Interviewer: The target is the bacterial mRNA interferase MqsR: MTEKRKPTYDLDAVRAWARSSRFSITGSALRSAAALGFSSPDVVTAIQTIERKHFAKSMTSYADHREWQDVYHVPSEAGLLYVKFRADLVTEFLLLSFKEKSDG

The starting minibinder is: MSLVERYREKLKKLGVILFGVEAIPYPKGKPPEYEIYIKLSPEVAGPDEDLRKNPIAVFIEPGESLESALRRAEESARELIRKLREKQAQ

Here is the predicted structure of the unmutated complex.
Amino acid sequence: MTEKRKPTYDLDAVRAWARSSRFSITGSALRSAAALGFSSPDVVTAIQTIERKHFAKSMTSYADHREWQDVYHVPSEAGLLYVKFRADLVTEFLLLSFKEKSDG
Amino acid sequence: MSLVERYREKLKKLGVILFGVEAIPYPKGKPPEYEIYIKLSPEVAGPDEDLRKNPIAVFIEPGESLESALRRAEESARELIRKLREKQAQ
Repeated sequence: MTEKRKPTYDLDAVRAWARSSRFSITGSALRSAAALGFSSPDVVTAIQTIERKHFAKSMTSYADHREWQDVYHVPSEAGLLYVKFRADLVTEFLLLSFKEKSDG
Repeated sequence: MSLVERYREKLKKLGVILFGVEAIPYPKGKPPEYEIYIKLSPEVAGPDEDLRKNPIAVFIEPGESLESALRRAEESARELIRKLREKQAQ
């Protein structure tokens, strides 16, 4: 797994995508968001609040070094969120994680 | 056969191993929200670890009928499968 300190994806595009009918999320991200009390509109709203300063890292999957995932740590009423997404062939992006950032 | 079962059977032939509608429960005070889930077979997902591990959820939009949401989900699934096969053939 490789990491870099520069975002791979444009936040304006991600925010627009989250509001669109192409918004798509994994089952694990959906269940963790629901456990925090975030409905789908709440998740979309949280994504609108992401700023460049919240960027933590970009990373690749072990199986495909060219499939970058951007990670943001996003303040919210439910605490600091770990938000991770990547490109998707059909839905433009795919939300992979939406959970409380662990303390450690 | 229910509407969801008809879509599930149709997509199974293309490598969608789980397809359906699920209510998402929330902590106290919120009604459940409904989503369509789509999981691809390992063969179709190929090296894509996210798609191998997890179903993808597609929300039913406000005011959208179940049938409309199922058609939209099917269209997305078919396009994704086609593109994954094209990528793997390269």

All structures and outcomes here are computed predictions, with no experiment to confirm them.

Binder P27 rests on target G37, and binder E61 grazes target S21. Does predicted binding survive P27Q/E61H intact?

Designer: No, it is predicted to weaken. H61 settles against target S21, but Q27 has no stable partner and binder F59 loses target L30. Either mutation could be responsible.

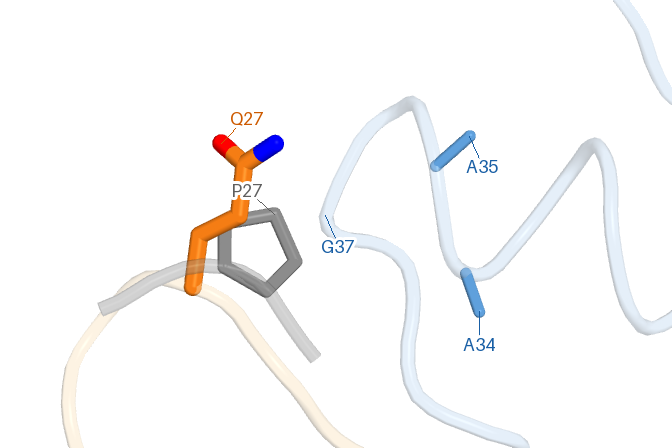
P27Q near target A34, A35 and G37, with the old side chain gray, the new one orange and target residues blue. Throughout, dashed lines are the polar contacts of just the one model drawn; a bond that most other predictions lack is treated as absent in the text.

Interviewer: Binder P55 makes a backbone hydrogen bond with target G27, and binder L84 touches target L89. Does P55Q/L84W help or hurt?

Designer: It hurts badly in the prediction, leaving no reliable placement on the target. Losing proline's rigidity or adding tryptophan's bulk might be the cause.

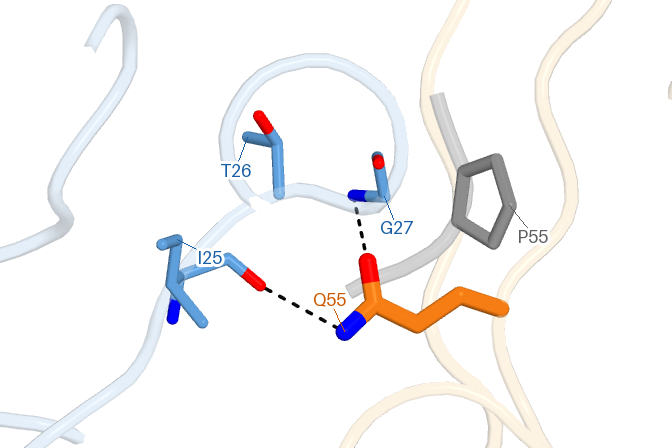
P55Q near target I25, T26 and G27.

Interviewer: V58, on the binder's third strand, has no consistent target contact. How would binding shift with V58L?

Designer: It is predicted to strengthen, so this becomes the working design. L58 reaches target S24, and binder R72 gains a hydrogen bond to the backbone of target S21. Leucine's extra length probably closes a gap.

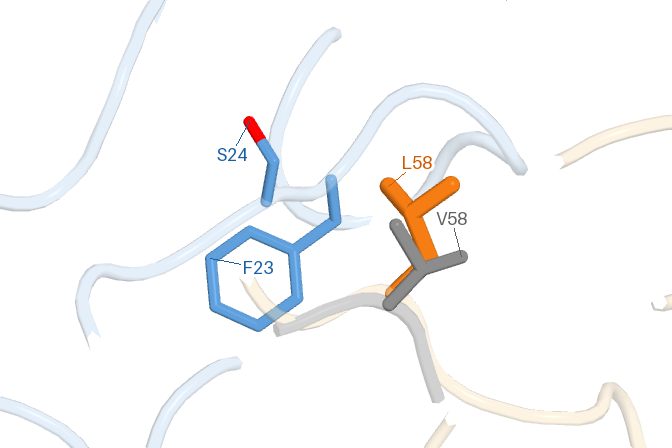
V58L near target F23 and S24.

Interviewer: Consider P27D/D48E. Binder P27 touches target A35 and G37, while binder D48 forms a salt bridge with target R86 near the like-charged target E67. Does this raise, lower or preserve binding?

Designer: It lowers predicted binding sharply. No dependable complex emerges, so contacts cannot tell us why.

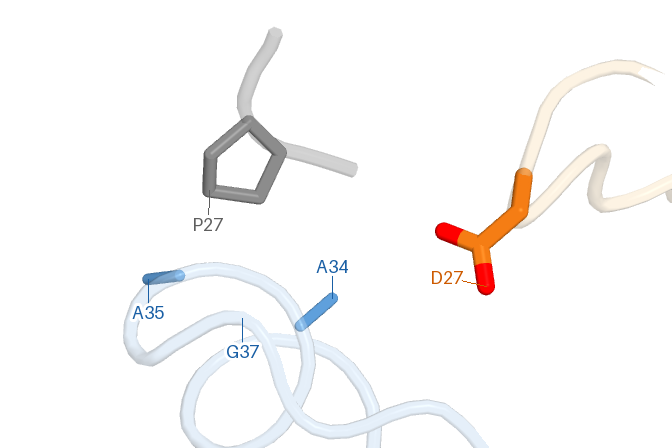
P27D overlaid on the earlier design's pose, near target A34, A35 and G37.

Interviewer: L51, in the binder's second helix, only brushes target R86. Does modelled binding come through L51E intact?

Designer: No, it is predicted to weaken greatly, with no trustworthy docking. Although an acid could pair with arginine, leucine may matter more for supporting the binder's local shape.

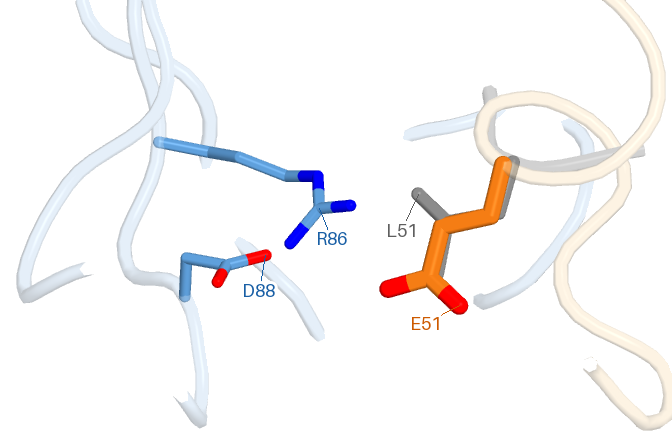
L51E near target R86 and D88.

Interviewer: F59, on the binder's third strand, nestles among target F23, I25, L30 and S40. Does F59L help or hurt?

Designer: It hurts predicted binding. L59 retains only target F23 and S40. Binder I56 and L58 lose target L94 and S24 respectively, though binder E49 gains target A63. Leucine seems too small to span this largely hydrophobic patch.

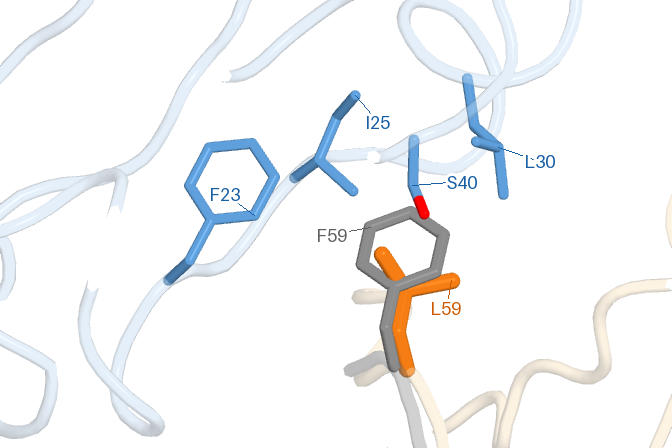
F59L near target F23, I25, L30 and S40.

Interviewer: Binder loop residue K30 hydrogen-bonds to the backbone of target G37 and pairs with target D42. Binder E61 lies against target S21. How would binding shift with K30N/E61Y?

Designer: It is expected to fall steeply. Y61 keeps target S21 and bonds to the backbone of target S20, and binder E35 bonds to target S40. But N30 holds nothing steadily, and binder F59 loses target L30. The missing salt bridge plausibly contributes.

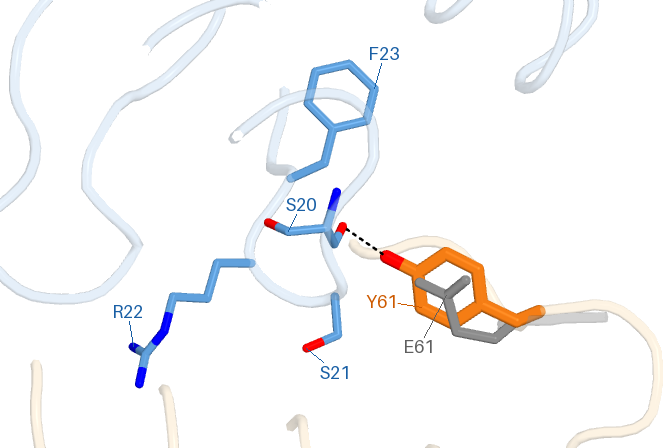
E61Y near target S20, S21, R22 and F23.

Interviewer: Consider E33Q/A57G. Binder E33 hydrogen-bonds to the backbone and side chain of target S40, and binder A57 pairs backbones with target I25. Does binding rise, fall or hold?

Designer: Predicted binding falls a long way. Those bonds persist, Q33 adds target S39 and binder E22 pairs with target R31, while binder I56 loses target L94. The contacts hardly explain the drop, though glycine may loosen the strand.

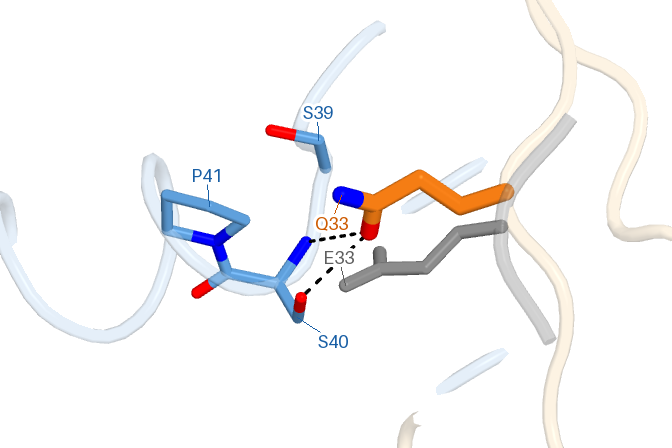
E33Q near target S39, S40 and P41.

Interviewer: Binder P55 and A57 make backbone bonds to target G27 and I25 respectively. Does predicted binding survive P55F/A57N?

Designer: No, it is modelled as far weaker, without a credible bound arrangement. The new side chains may disturb the backbone pairing, but their effects cannot be separated.

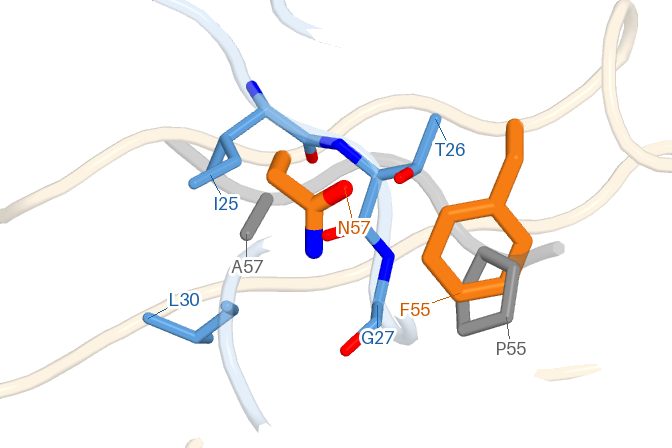
P55F/A57N overlaid on the earlier design's pose, near target I25, T26, G27 and L30.

Interviewer: Back at binder L51, which skims target R86, does L51F help or hurt?

Designer: It hurts predicted binding severely, and the binder's placement becomes uncertain. Hydrophobicity alone is apparently insufficient here, so leucine's shape may matter.

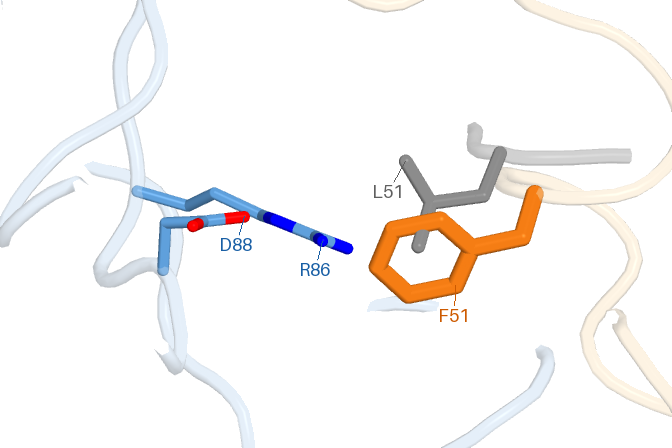
L51F overlaid on the earlier design's pose, near target R86 and D88.

Interviewer: Binder K30 holds target G37 and D42. How would binding shift with K30Q alone?

Designer: It would likely weaken, by the prediction. Q30 loses both interactions and merely grazes target S39. Lysine's charge and reach probably suit a site offering an acid and a backbone carbonyl.

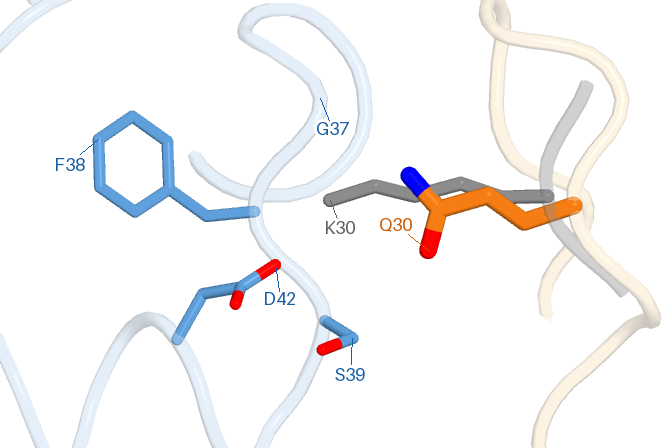
K30Q near target G37, F38, S39 and D42.

Interviewer: Consider E35F/A57V. E35, on the binder's second strand, touches target L30, and binder A57 pairs backbones with target I25. Is binding raised, lowered or preserved?

Designer: Raised, in the prediction, and both mutations join V58L in the working design. F35 lies against target L30. V57 keeps the backbone bond while contacting target I25 and L30. Binder P55 settles onto target G27, though binder I56 loses target L94. Together the mutations probably cover the hydrophobic patch better.

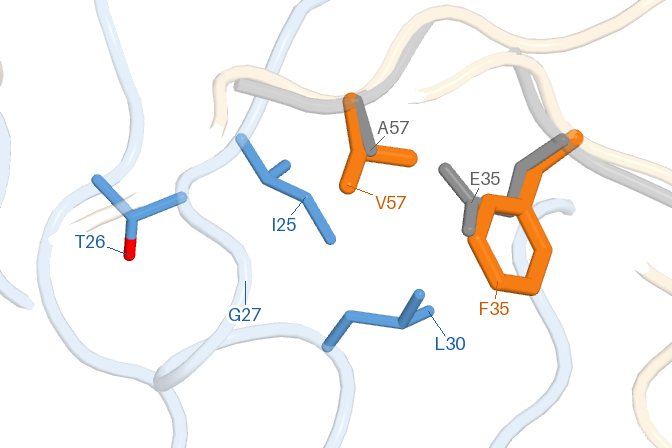
E35F/A57V near target I25, T26, G27 and L30.

Interviewer: Binder L58 leans on target S24. Does modelled binding survive L58A intact?

Designer: No, it is predicted to weaken. A58 falls short of target S24, binder E61 and R72 lose their interactions with target S21, and binder P55 packs less closely on target G27. Leucine may help seat this whole stretch.

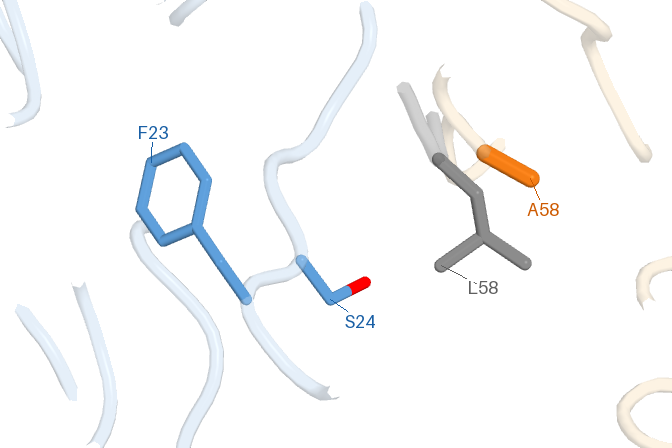
L58A near target F23 and S24.

Interviewer: Binder L51 lightly touches target R86, and binder E61 contacts target S21. Does L51Y/E61K help or hurt?

Designer: It hurts predicted binding. Y51 hydrogen-bonds to target D88, and binder K87 pairs with target E67. However, K61 and binder R72 let go of target S21, and binder N54 and L58 lose interactions with target S28 and S24. Those losses seem to outweigh the gains.

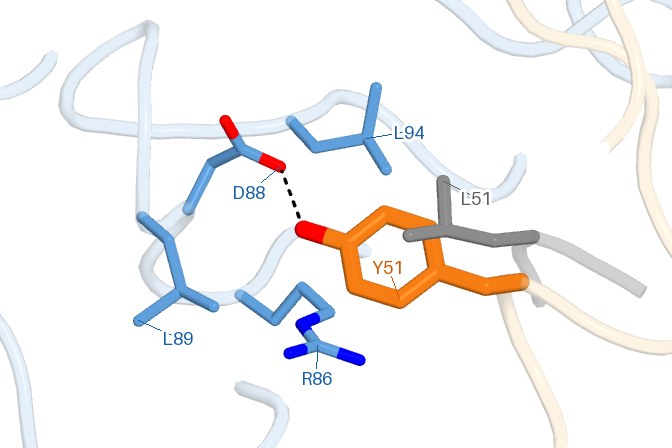
L51Y near target R86, D88, L89 and L94.

Interviewer: Binder L58 meets target S24, and E79, in the binder's third helix, meets target V90. How would binding shift with L58I/E79L?

Designer: It is expected to weaken greatly. L79 keeps target V90 and binder I56 regains target L94, but I58 misses target S24 and binder K83 loses its bond to the backbone of target L89. Isoleucine branches near the backbone, like valine, and may reach poorly, though E79L could also contribute.

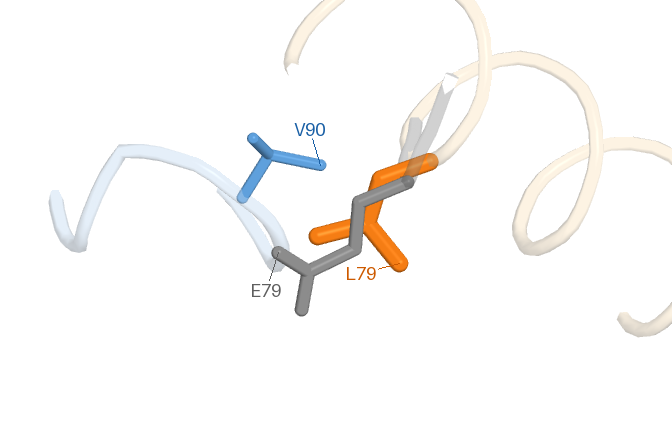
E79L near target V90.

Interviewer: Consider F35W/L51M. Binder F35 covers target L30, and binder L51 brushes target R86. Does this raise, lower or preserve binding?

Designer: It lowers computed binding sharply. W35 touches target L30 and S40, and M51 skims target R86 and D88. Binder I56 regains target L94, while binder P55 packs less closely on target G27. These small changes leave the large drop unexplained.

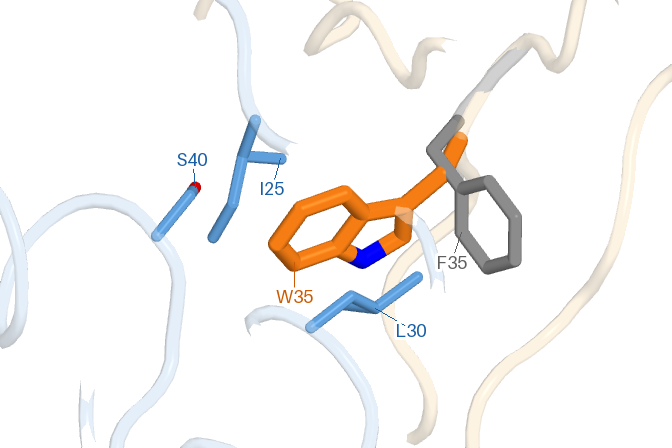
F35W near target I25, L30 and S40.

Interviewer: In the binder's third helix, S76 grazes target V90, and L80 rests on target L89 and V90. Does predicted binding survive S76I/L80K intact?

Designer: Yes, and it is predicted to improve, so both enter the working design. I76 lies against target R22. K80 keeps target V90 and forms a salt bridge with target D88, while binder E79 gains one with target R22. The pair probably suits these target loops' mix of charges and nonpolar surface.

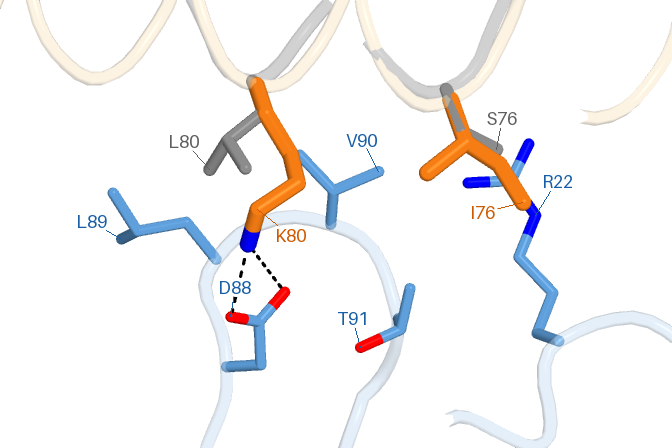
S76I/L80K near target R22, D88, L89, V90 and T91.

Interviewer: Binder E79 pairs with target R22 and touches target V90. Does E79D help or hurt?

Designer: Neither: predicted binding is about the same, and the working design keeps E79. The shorter D79 retains target V90 without the salt bridge, suggesting that this bridge adds little.

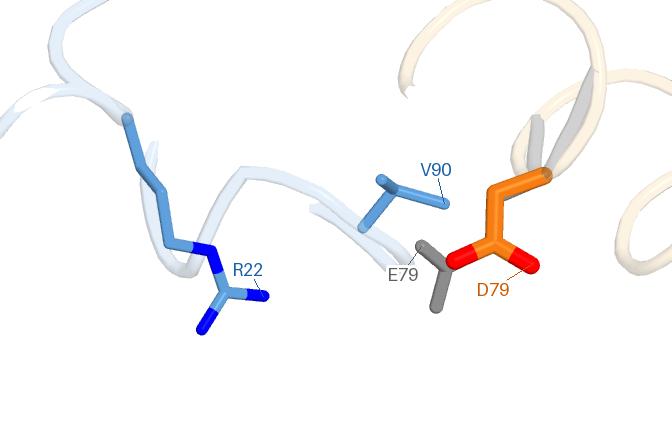
E79D near target R22 and V90.

Interviewer: Which design comes out best overall?

Designer: The one carrying E35F/A57V/V58L/S76I/L80K, predicted to bind far better than the start, with a confidently modelled interface: MSLVERYREKLKKLGVILFGVEAIPYPKGKPPEYFIYIKLSPEVAGPDEDLRKNPIVLFIEPGESLESALRRAEEIAREKIRKLREKQAQ

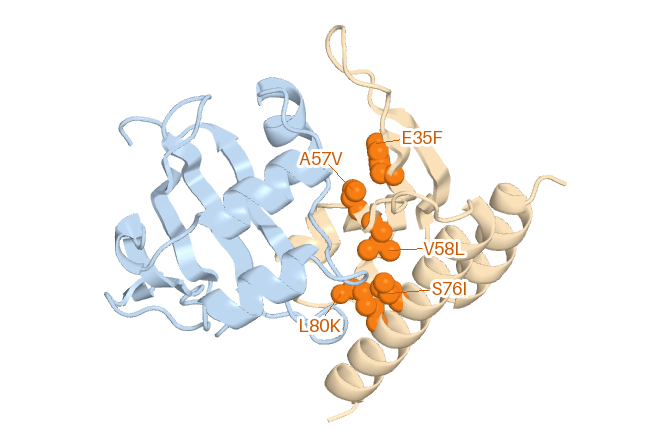
The final complex, with the target pale blue, the binder pale orange and side chains that differ from the start as orange spheres.

Interviewer: What does this target want from a binder?

Designer: The predictions favor backbone pairing from binder P55 and V57 to target G27 and I25, with hydrophobic cover over target F23, I25 and L30. That means phenylalanine at binder position 59, supported by F35 and V57, which are favored as a pair. Leucine at binder position 58 supplies the reach to target S24.

Around that core, they favor complementary charges: binder K30 facing target D42, and binder K80 facing target D88, introduced together with nonpolar I76. The best design also retains binder D48 and D50 against target R86 and binder E33 against target S40, though no variant isolates their value. Binder position 79 accepts either acid.

The predictions argue against shrinking binder L58 or F59, removing the charge of binder K30, or replacing binder L51 despite its slight contact. Variants altering binder P27, P55 or E61 also fare worse, but always alongside another mutation.